Mutations in a two-helix minibinder against a Jeotgalicoccus DUF4352 domain-containing protein

Target, a DUF4352 domain-containing protein from Jeotgalicoccus (possibly one domain of it): MKRLLSLFILTLFLTACTIDSSEDKNTQKSEIPAPEPTEEVKTETLPEEEVPEDDRLQFGESAEIDDIELTIHDAEFTKERIPDHFETFEYVIKLSVTYKNNSAVVFPAGRDITITVNDETEATYYDMEGTLLQDVNQGESVTGDIYYAFNGQPEKITAKFEPLLNTEDEHTLFNVFPE

Starting binder, a 68-residue minibinder: NDLSEEELEEREFEARAILARLYRDNGGSNKFKKSGKKILKEALENPGISVEEVEEQMRRALEEALRQ

Predicted starting complex, target first:
């Protein structure tokens, strides 16, 4: 939809300057590594128990959180790709969904479903032309497709619905079986 | 003394509308989504925070999210 024009500063900061003199190979092979920021999750280490796969929702079932109702109808792998895209992905799936807005607020639909592959990789939104990304007025329903891209053989795909207006981190999990 | 139940409901509606608008108009950033929802939660729990203060906090959170 819209991109972040304010990225001016970011792009300039990627300047060749750092790359140029860069850390070059000579140095560094393993220093990546100080990777144990132990703090940020310690208090959150008690994530709520995730719903087992057998109790998650299936295609055609609906979840409603804060008066926003989501139904995931199906998913399919597609060979469609954004023309001339600078990034390629091994897999793209199309998720077909319906939002119904039973709330009192206009709801910006299309970014409330997170796709996780193999319980470890979060898929990237893949904004094909026609992707559902729009406001849903009170009392209205919208049906459309949302595309996600990822790499790596998918053995398990989970969709997490977590609407924007929910302040208690309430979510619902769906099993996703693309065709 | 000031805040009737109707006024509280209107305030909550306005706070939610601010979040939705800022989120939509700025590309749906996941980092802003997380911080914006936290600000909304605090505002709903603390009626003394004005709608103007809520918007200011959310705009600051948005700026921080876009900086990254």
């Amino acid at each position: 939809m819209k991109r972040l024009l304010s990225l001016f500063i970011l792009t300039l900061f990627l300047t060749a300057c750092t790359i140029d003199s860069s850390e070059d190979k000579n140095t560094q092979k393993s220093e990546i590594p100080a990777p144990e920021p132990t703090e940020e999750v310690k208090t959150e280490t008690l994530p709520e128990e995730e719903v087992p796969e057998d109790d998650r929702l299936q295609f055609g079932e609906s979840a409603e959180i804060d008066d926003i109702e989501l139904t995931i109808h199906d998913a399919e792998f597609t060979k469609e790709r954004i023309p001339d895209h600078f990034e390629t992905f091994e897999y793209v799936i199309k998720l077909s969904v319906t939002y119904k807005n039973n709330s009192a607020v206009v709801f910006p639909a299309g970014r409330d479903i997170t796709i996780t592959v193999n319980d470890e990789t979060e898929a990237t939104y893949y904004d094909m032309e026609g992707t559902l990304l729009q406001d849903v007025n009170q009392g209205e329903s919208v049906t459309g497709d949302i595309y996600y891209a990822f790499n790596g053989q998918p053995e398990k795909i989970t969709a997490k619905f977590e609407p924007l207006l929910n302040t208690e981190d309430e979510h619902t999990l769906f099993n996703v079986f693309p065709e | 003394n000031d805040l009737s139940e109707e006024e509280l409901e209107e305030r909550e509606f306005e706070a939610r509308a601010i979040l939705a608008r800022l989120y939509r108009d700025n590309g749906g950033s996941n980092k802003f989504k997380k911080s914006g929802k936290k600000i909304l939660k605090e505002a709903l729990e603390n009626p003394g925070i004005s709608v103007e203060e809520v918007e200011e906090q959310m705009r600051r959170a948005l700026e921080e999210a876009l900086r990254q």

The site lies mostly on target loops, with a few strand residues. One part is Ala104 to Val106, Pro108, Arg111 and Asp112; another is Leu133 to Asp135; the third is the stretch from Glu162 to Glu168. It therefore mixes greasy patches (Val105, Pro108, Leu164, Leu165) with acids (Asp135, Glu162, Glu168) and exposed backbone.

In the starting model, helix 1 of the binder laid Phe13 on Val105, Arg16 on Leu165, Leu19 on Leu164 and Ala20 on Pro108, while Arg24 paired with Asp135. Helix 2 brought Lys33, Lys37, Leu40 and Lys41 to the 162–168 stretch. Both the structures and the binding effects below are computed; they are plausible, but nobody has measured them. Each variant was built on the current lead, meaning the best design up to that point.

1. The first variant carried Asn30Glu, near the start of helix 2. Asn30 had only grazed the target's Glu122. The mutation was predicted to improve binding by a large margin, and Glu30 was carried forward. Its own contact doesn't explain this, since it put a negative charge near the like-charged Glu122. The pose also shifted: the binder's Arg16 gained a salt bridge with target Asp66, while Leu19 and Tyr23 lost their packing on Leu164. The gain may come from that rearrangement, but this is uncertain.

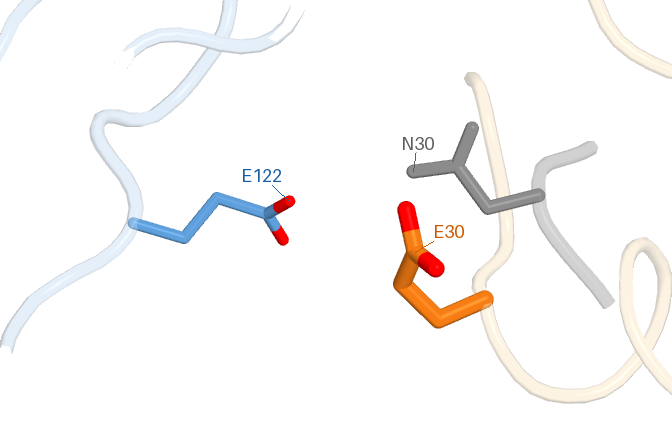
Close-up of Asn30Glu, with the old side chain in gray, the new one in orange and target residue Glu122 in blue. Each close-up shows one of several predicted models, with close polar atoms joined by dashes; only those that persist from model to model count as bonds in the text.

2. Next came Lys37Arg, in the middle of helix 2. Lys37 made a salt bridge with the target's Glu162, packed on Leu165 and Asn166, and hydrogen-bonded to the backbone of Asn166. By the model, this variant was less likely to bind, so Lys37 stayed. Arg37 kept the salt bridge and reached the backbone of Leu164 and Asn166, but the binder settled into a different pose. Since the charge was preserved, the bulkier arginine head may simply have fitted less well here.

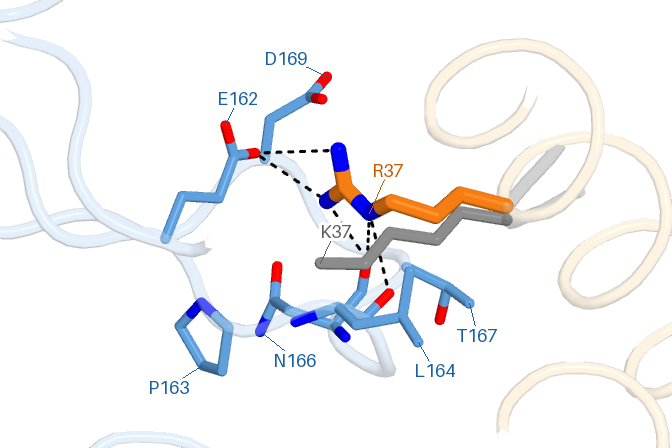
Close-up of Lys37Arg, with the old binder laid onto the new pose, near target residues Glu162, Leu164 and Asn166.

3. The third variant tested Arg16Gln on helix 1. In the current lead, Arg16 held the salt bridge with target Asp66, packed on Leu164 and Asn166, and hydrogen-bonded to the backbone of Leu165. Predicted affinity was much lower, and the mutation was dropped. Gln16 kept only packing on Leu165. Leu19 and Tyr23 did regain Leu164, but Arg21 lost its salt bridge with Asp135. A neutral glutamine cannot replace the charge pairing with Asp66, which probably accounts for part of the loss.

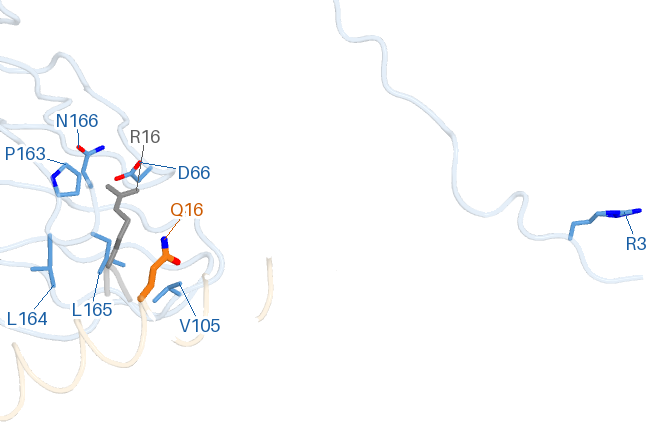
Close-up of Arg16Gln, near target residues Asp66, Leu164, Leu165 and Asn166.

4. Glu12Gln, also on helix 1, changed a residue with no steady contact to the target. The variant ranked lower than the current lead, and Glu12 was retained. Gln12 made no steady contact either, although the pose shifted. The contacts offer no explanation for the drop.

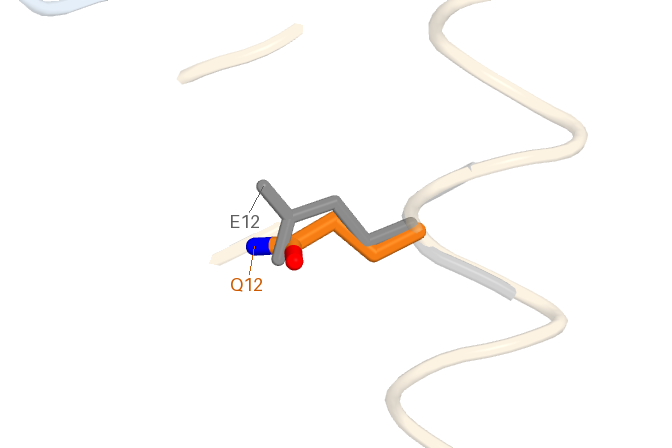
Close-up of Glu12Gln, with the old binder laid onto the new pose; no target residue is close enough to be drawn.

5. Glu9Tyr/Lys37Gln paired a helix 1 mutation with one on helix 2. Glu9 had no steady target contact; Lys37 had its salt bridge with Glu162, plus the packing and backbone bond described above. The pair was expected to reduce affinity sharply, and neither change was kept. Tyr9 only brushed Ala104, and Gln37 kept a single hydrogen bond, to the backbone of Leu164. Losing the positive charge opposite Glu162 is a likely contributor, but the two mutations were not separated.

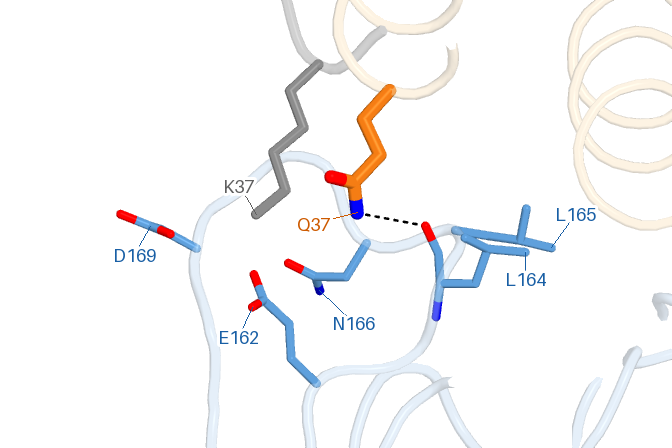
Close-up of Lys37Gln, near target residues Glu162, Leu164, Leu165 and Asn166.

6. Gly28Tyr changed the loop between the helices, where Gly28 made only slight contact with the target's Arg111. The variant was more likely to bind, by the model, and Tyr28 joined Glu30 in the current lead. The new side chain packed on Arg111 and Leu133. An aromatic ring offers surface that glycine lacks, which plausibly helped. The pose shifted as well: Arg16 gave up its salt bridge with Asp66 and now rested on Leu165, while Phe13 gained Ala104 and Leu19 regained Leu164.

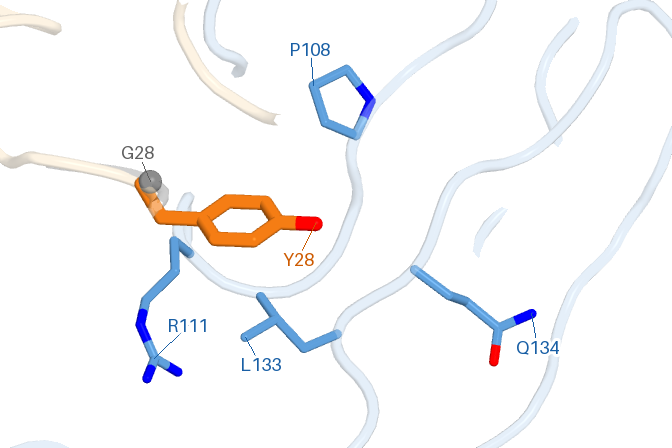
Close-up of Gly28Tyr, with the old binder laid onto the new pose, near target residues Arg111 and Leu133.

7. Lys37Arg was then tried again, on the new lead. Lys37 now paired with Glu162, packed on Leu164 and hydrogen-bonded to the backbone of Pro163 and Asn166. Once more the mutation was predicted to impair binding, and lysine stayed. Arg37 held the salt bridge and bonded to the backbone of Leu164 and Asn166, but no longer to that of Pro163. Elsewhere, Arg24 lost a hydrogen bond to the backbone of Val106. With the charge unchanged, the difference probably lies in size and fit.

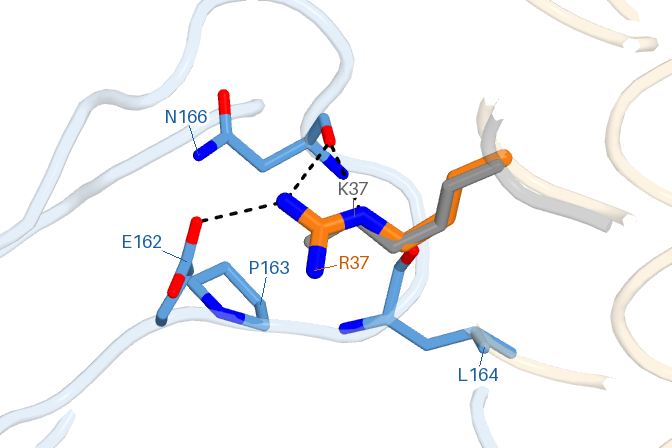
Close-up of Lys37Arg on the Tyr28-containing lead, near target residues Glu162, Pro163, Leu164 and Asn166.

8. Lys33Phe sat near the start of helix 2. Lys33 packed on the target's Leu164 and hydrogen-bonded to the backbone of Arg111. The variant ranked far lower, so Lys33 was kept. Phe33 still covered Leu164, but its hydrocarbon ring cannot form the hydrogen bond to Arg111. That lost polar contact is the likeliest reason, though the pose also shifted and Arg24 lost its bond to the Val106 backbone.

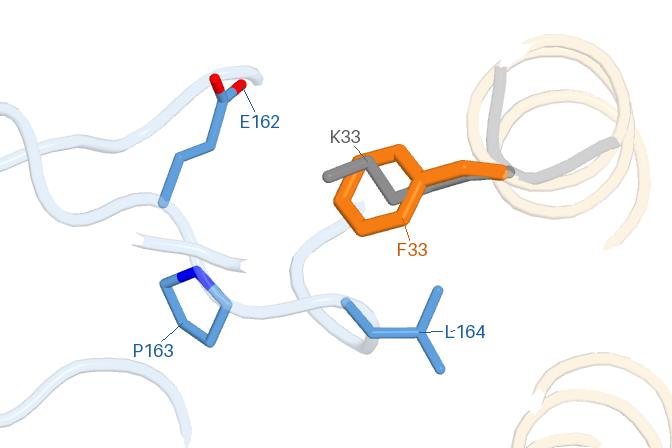
Close-up of Lys33Phe, with the old binder laid onto the new pose, near target residues Glu162, Pro163 and Leu164.

9. Leu40Val trimmed a helix 2 side chain that rested on the target's Leu165 and Thr167. Predicted affinity was far lower, and leucine remained. Val40 reached Thr167 but not Leu165, as might be expected of a shorter side chain. Phe13 also left Ala104, and Leu19 lost both Leu164 and Leu165. Arg16 recovered its salt bridge with Asp66, yet that did not rescue the variant.

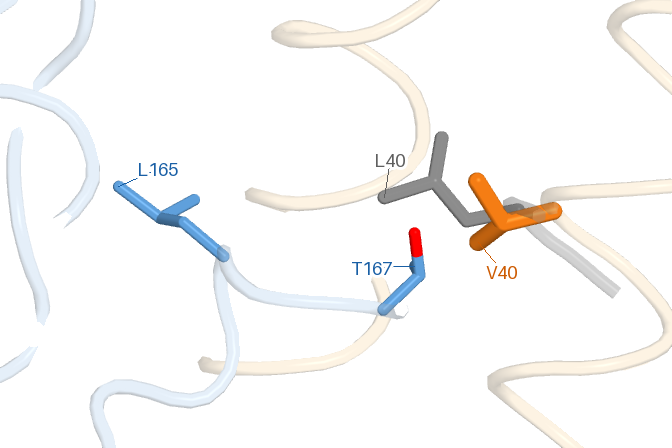
Close-up of Leu40Val, near target residues Leu165 and Thr167.

10. Arg16Met/Leu40Pro changed both helices at once. Arg16 packed on the target's Leu165, and Leu40 on Leu165 and Thr167. The double mutant was expected to bind much more weakly, and both changes were discarded. The model could not place either new residue with confidence, so no contacts can be read from it. Proline tends to disrupt a helix, which may be the larger problem, but the pair cannot be untangled.

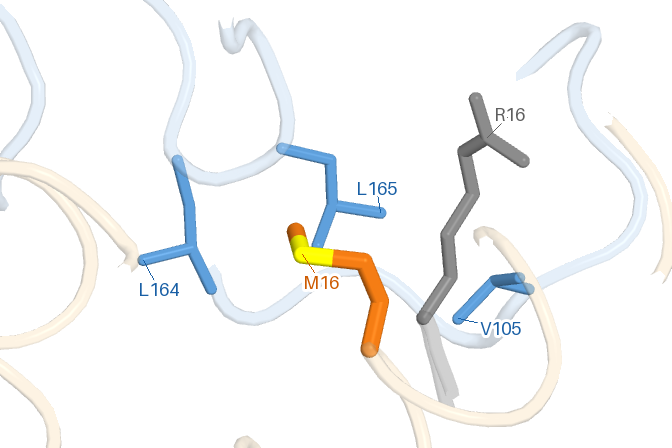
Close-up of Arg16Met, with the variant laid onto the earlier design's pose, near target residues Val105, Leu164 and Leu165.

11. Arg24Val/Leu44Ile came next. Arg24, on helix 1, formed a salt bridge with the target's Asp135, packed on Pro108 and hydrogen-bonded to the backbone of Val106; Leu44, on helix 2, only grazed Thr167. This variant was much less likely to bind, by the model, and the lead was unchanged. Val24 still touched Pro108 and Asp135, but without a charge to pair with the acid. Ile44 behaved like Leu44. The missing salt bridge is a reasonable suspect, though the mutations came together and several contacts elsewhere were lost.

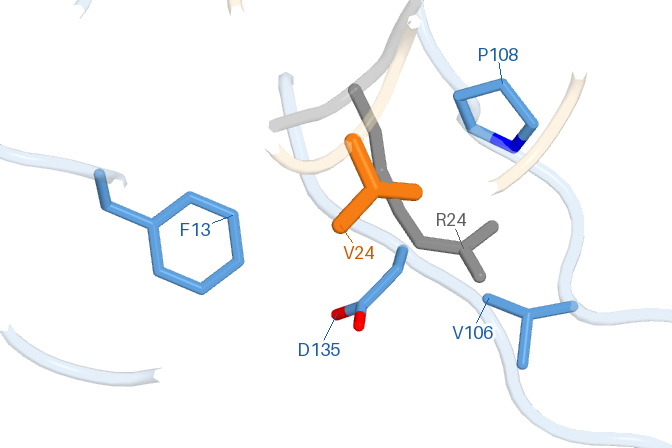
Close-up of Arg24Val, with the old binder laid onto the new pose, near target residues Val106, Pro108 and Asp135.

12. Lys41Met altered a helix 2 residue that packed on the target's Thr167 and formed a salt bridge with Glu168. The mutation was predicted to impair binding severely, so Lys41 stayed. Met41 kept the packing on Thr167, but being uncharged, it left Glu168 without its partner. That is the simplest reading of the loss, although Arg24 also lost its bond to the Val106 backbone.

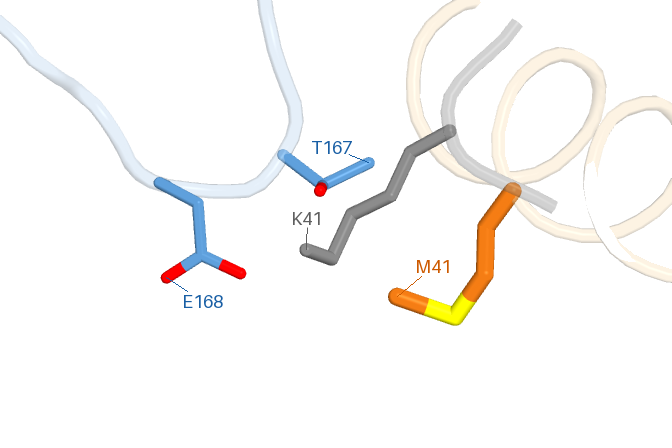
Close-up of Lys41Met, near target residues Thr167 and Glu168.

13. Arg16Gln returned, this time on the lead containing Tyr28 and Glu30. Here Arg16 merely packed on the target's Leu165 and had no salt bridge. The variant ranked higher, and Gln16 was carried forward. It packed on both Val105 and Leu165. With no acid paired to Arg16 in this pose, giving up the charge probably cost little, unlike in the earlier test of the same mutation.

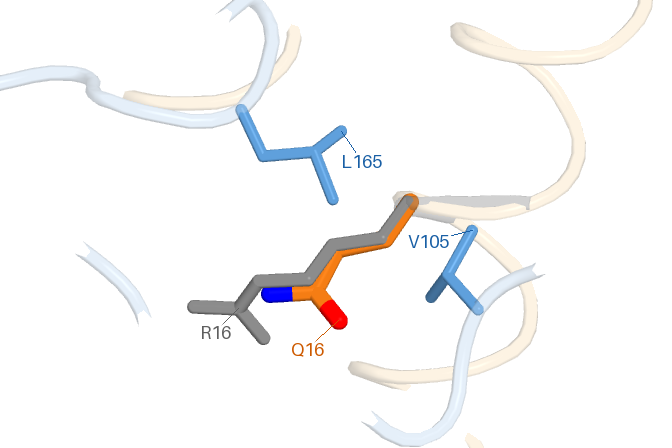
Close-up of Arg16Gln on the Tyr28-containing lead, with the old binder laid onto the new pose, near target residues Val105 and Leu165.

14. Glu12Gln was also repeated on the updated lead, where Glu12 still had no steady target contact. Predicted affinity fell by a large margin, and glutamate was kept. Gln12 touched nothing steadily. Tyr23 lost its packing on Pro108, and Arg24 its hydrogen bond to the Val106 backbone, but why a change at position 12 would cause this is not clear from the contacts.

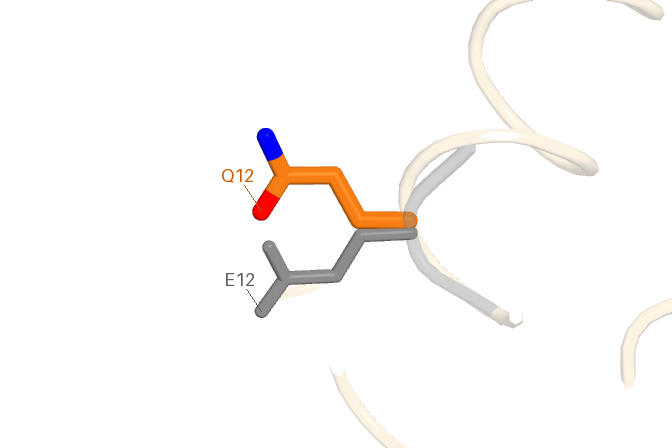
Close-up of Glu12Gln on the Gln16-containing lead, with the old binder laid onto the new pose; no target residue is close enough to be drawn.

15. Lys37Arg was tested on the Gln16 lead as well. Lys37 paired with the target's Glu162 and hydrogen-bonded to the backbone of Pro163 and Asn166. Predicted binding was essentially unchanged, so the lead stayed as it was. Arg37 kept the salt bridge, packed on Glu162 and Leu164, and bonded to the backbone of all four residues from Glu162 to Asn166 except Leu165. Both side chains carry the positive charge, which may be why they came out level; the extra contacts brought no predicted gain.

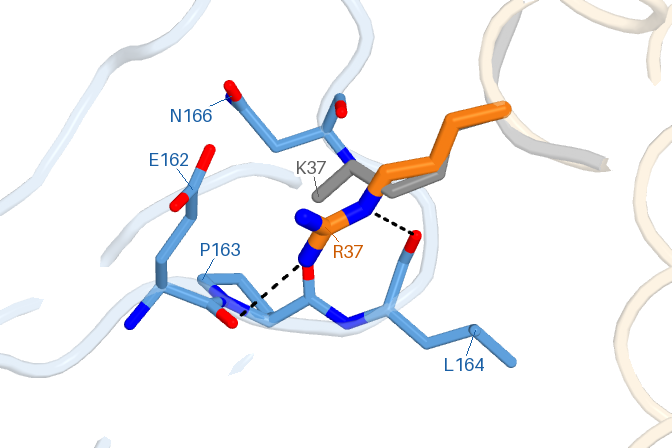
Close-up of Lys37Arg on the Gln16-containing lead, near target residues Glu162, Pro163, Leu164 and Asn166.

16. Phe13Ile/Leu19Phe swapped two greasy residues on helix 1. Phe13 packed on the target's Ala104 and Val105, and Leu19 on Leu164. Together the mutations were predicted to improve binding, and both were adopted. Ile13 kept Ala104 but not Val105, Phe19 stayed on Leu164, and Lys37 gained a hydrogen bond to the Leu164 backbone. The larger aromatic surface on Leu164 may have helped, but the pair doesn't show which mutation mattered.

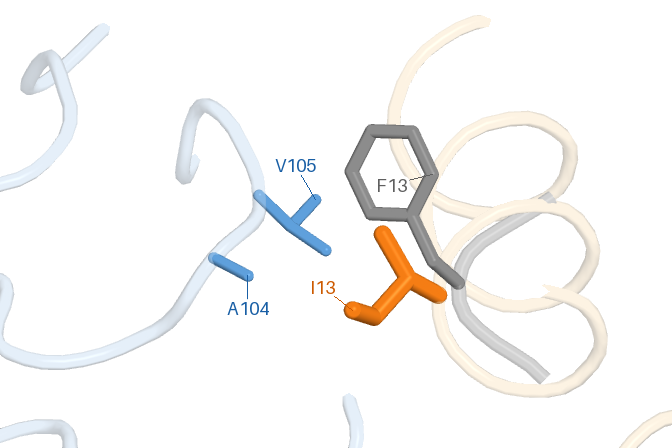
Close-up of Phe13Ile, near target residues Ala104 and Val105.

That last variant was the overall best, predicted to bind far better than the starting design. It carries Phe13Ile, Arg16Gln, Leu19Phe, Gly28Tyr and Asn30Glu.

Final binder: NDLSEEELEEREIEAQAIFARLYRDNGYSEKFKKSGKKILKEALENPGISVEEVEEQMRRALEEALRQ

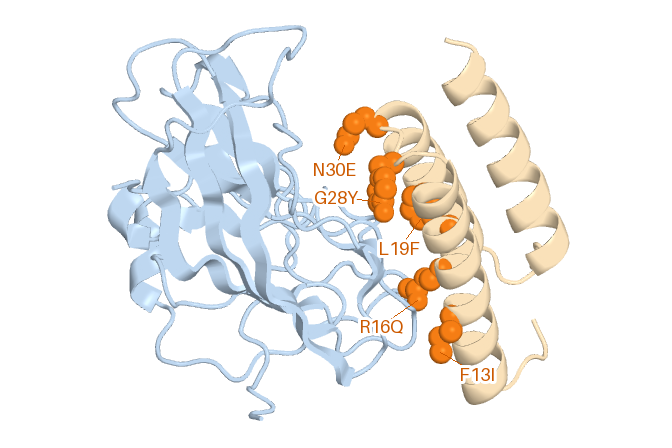
The whole final complex, with the target in pale blue, the binder in pale orange and the side chains that differ from the start as orange spheres.

What this target wants from a binder, as far as the predictions go, is greasy contact combined with well-placed positive charge. On helix 2, they favor lysine at 41, facing Glu168, and at 33, reaching the Arg111 backbone; uncharged replacements at either did badly. Position 37 wants a positive charge opposite Glu162. Lysine was the safer choice, with arginine worse on two leads and level on a third. Arg24 opposite Asp135 also looks worth keeping, though its replacement was tested only alongside another mutation.

For the greasy contacts, leucine at 40 was favored over the shorter valine. An aromatic residue suits position 28, against Arg111 and Leu133. Isoleucine at 13 and phenylalanine at 19 worked as a pair, so neither has earned separate credit.

Position 16 depends on the pose: arginine was favored when it paired with Asp66, glutamine when it did not. Glutamate was favored at 30 and at 12, for reasons the contacts don't make clear. The things to avoid are stripping charge from residues that face the target's acids, shortening Leu40, and assuming that a residue without target contacts is free to change.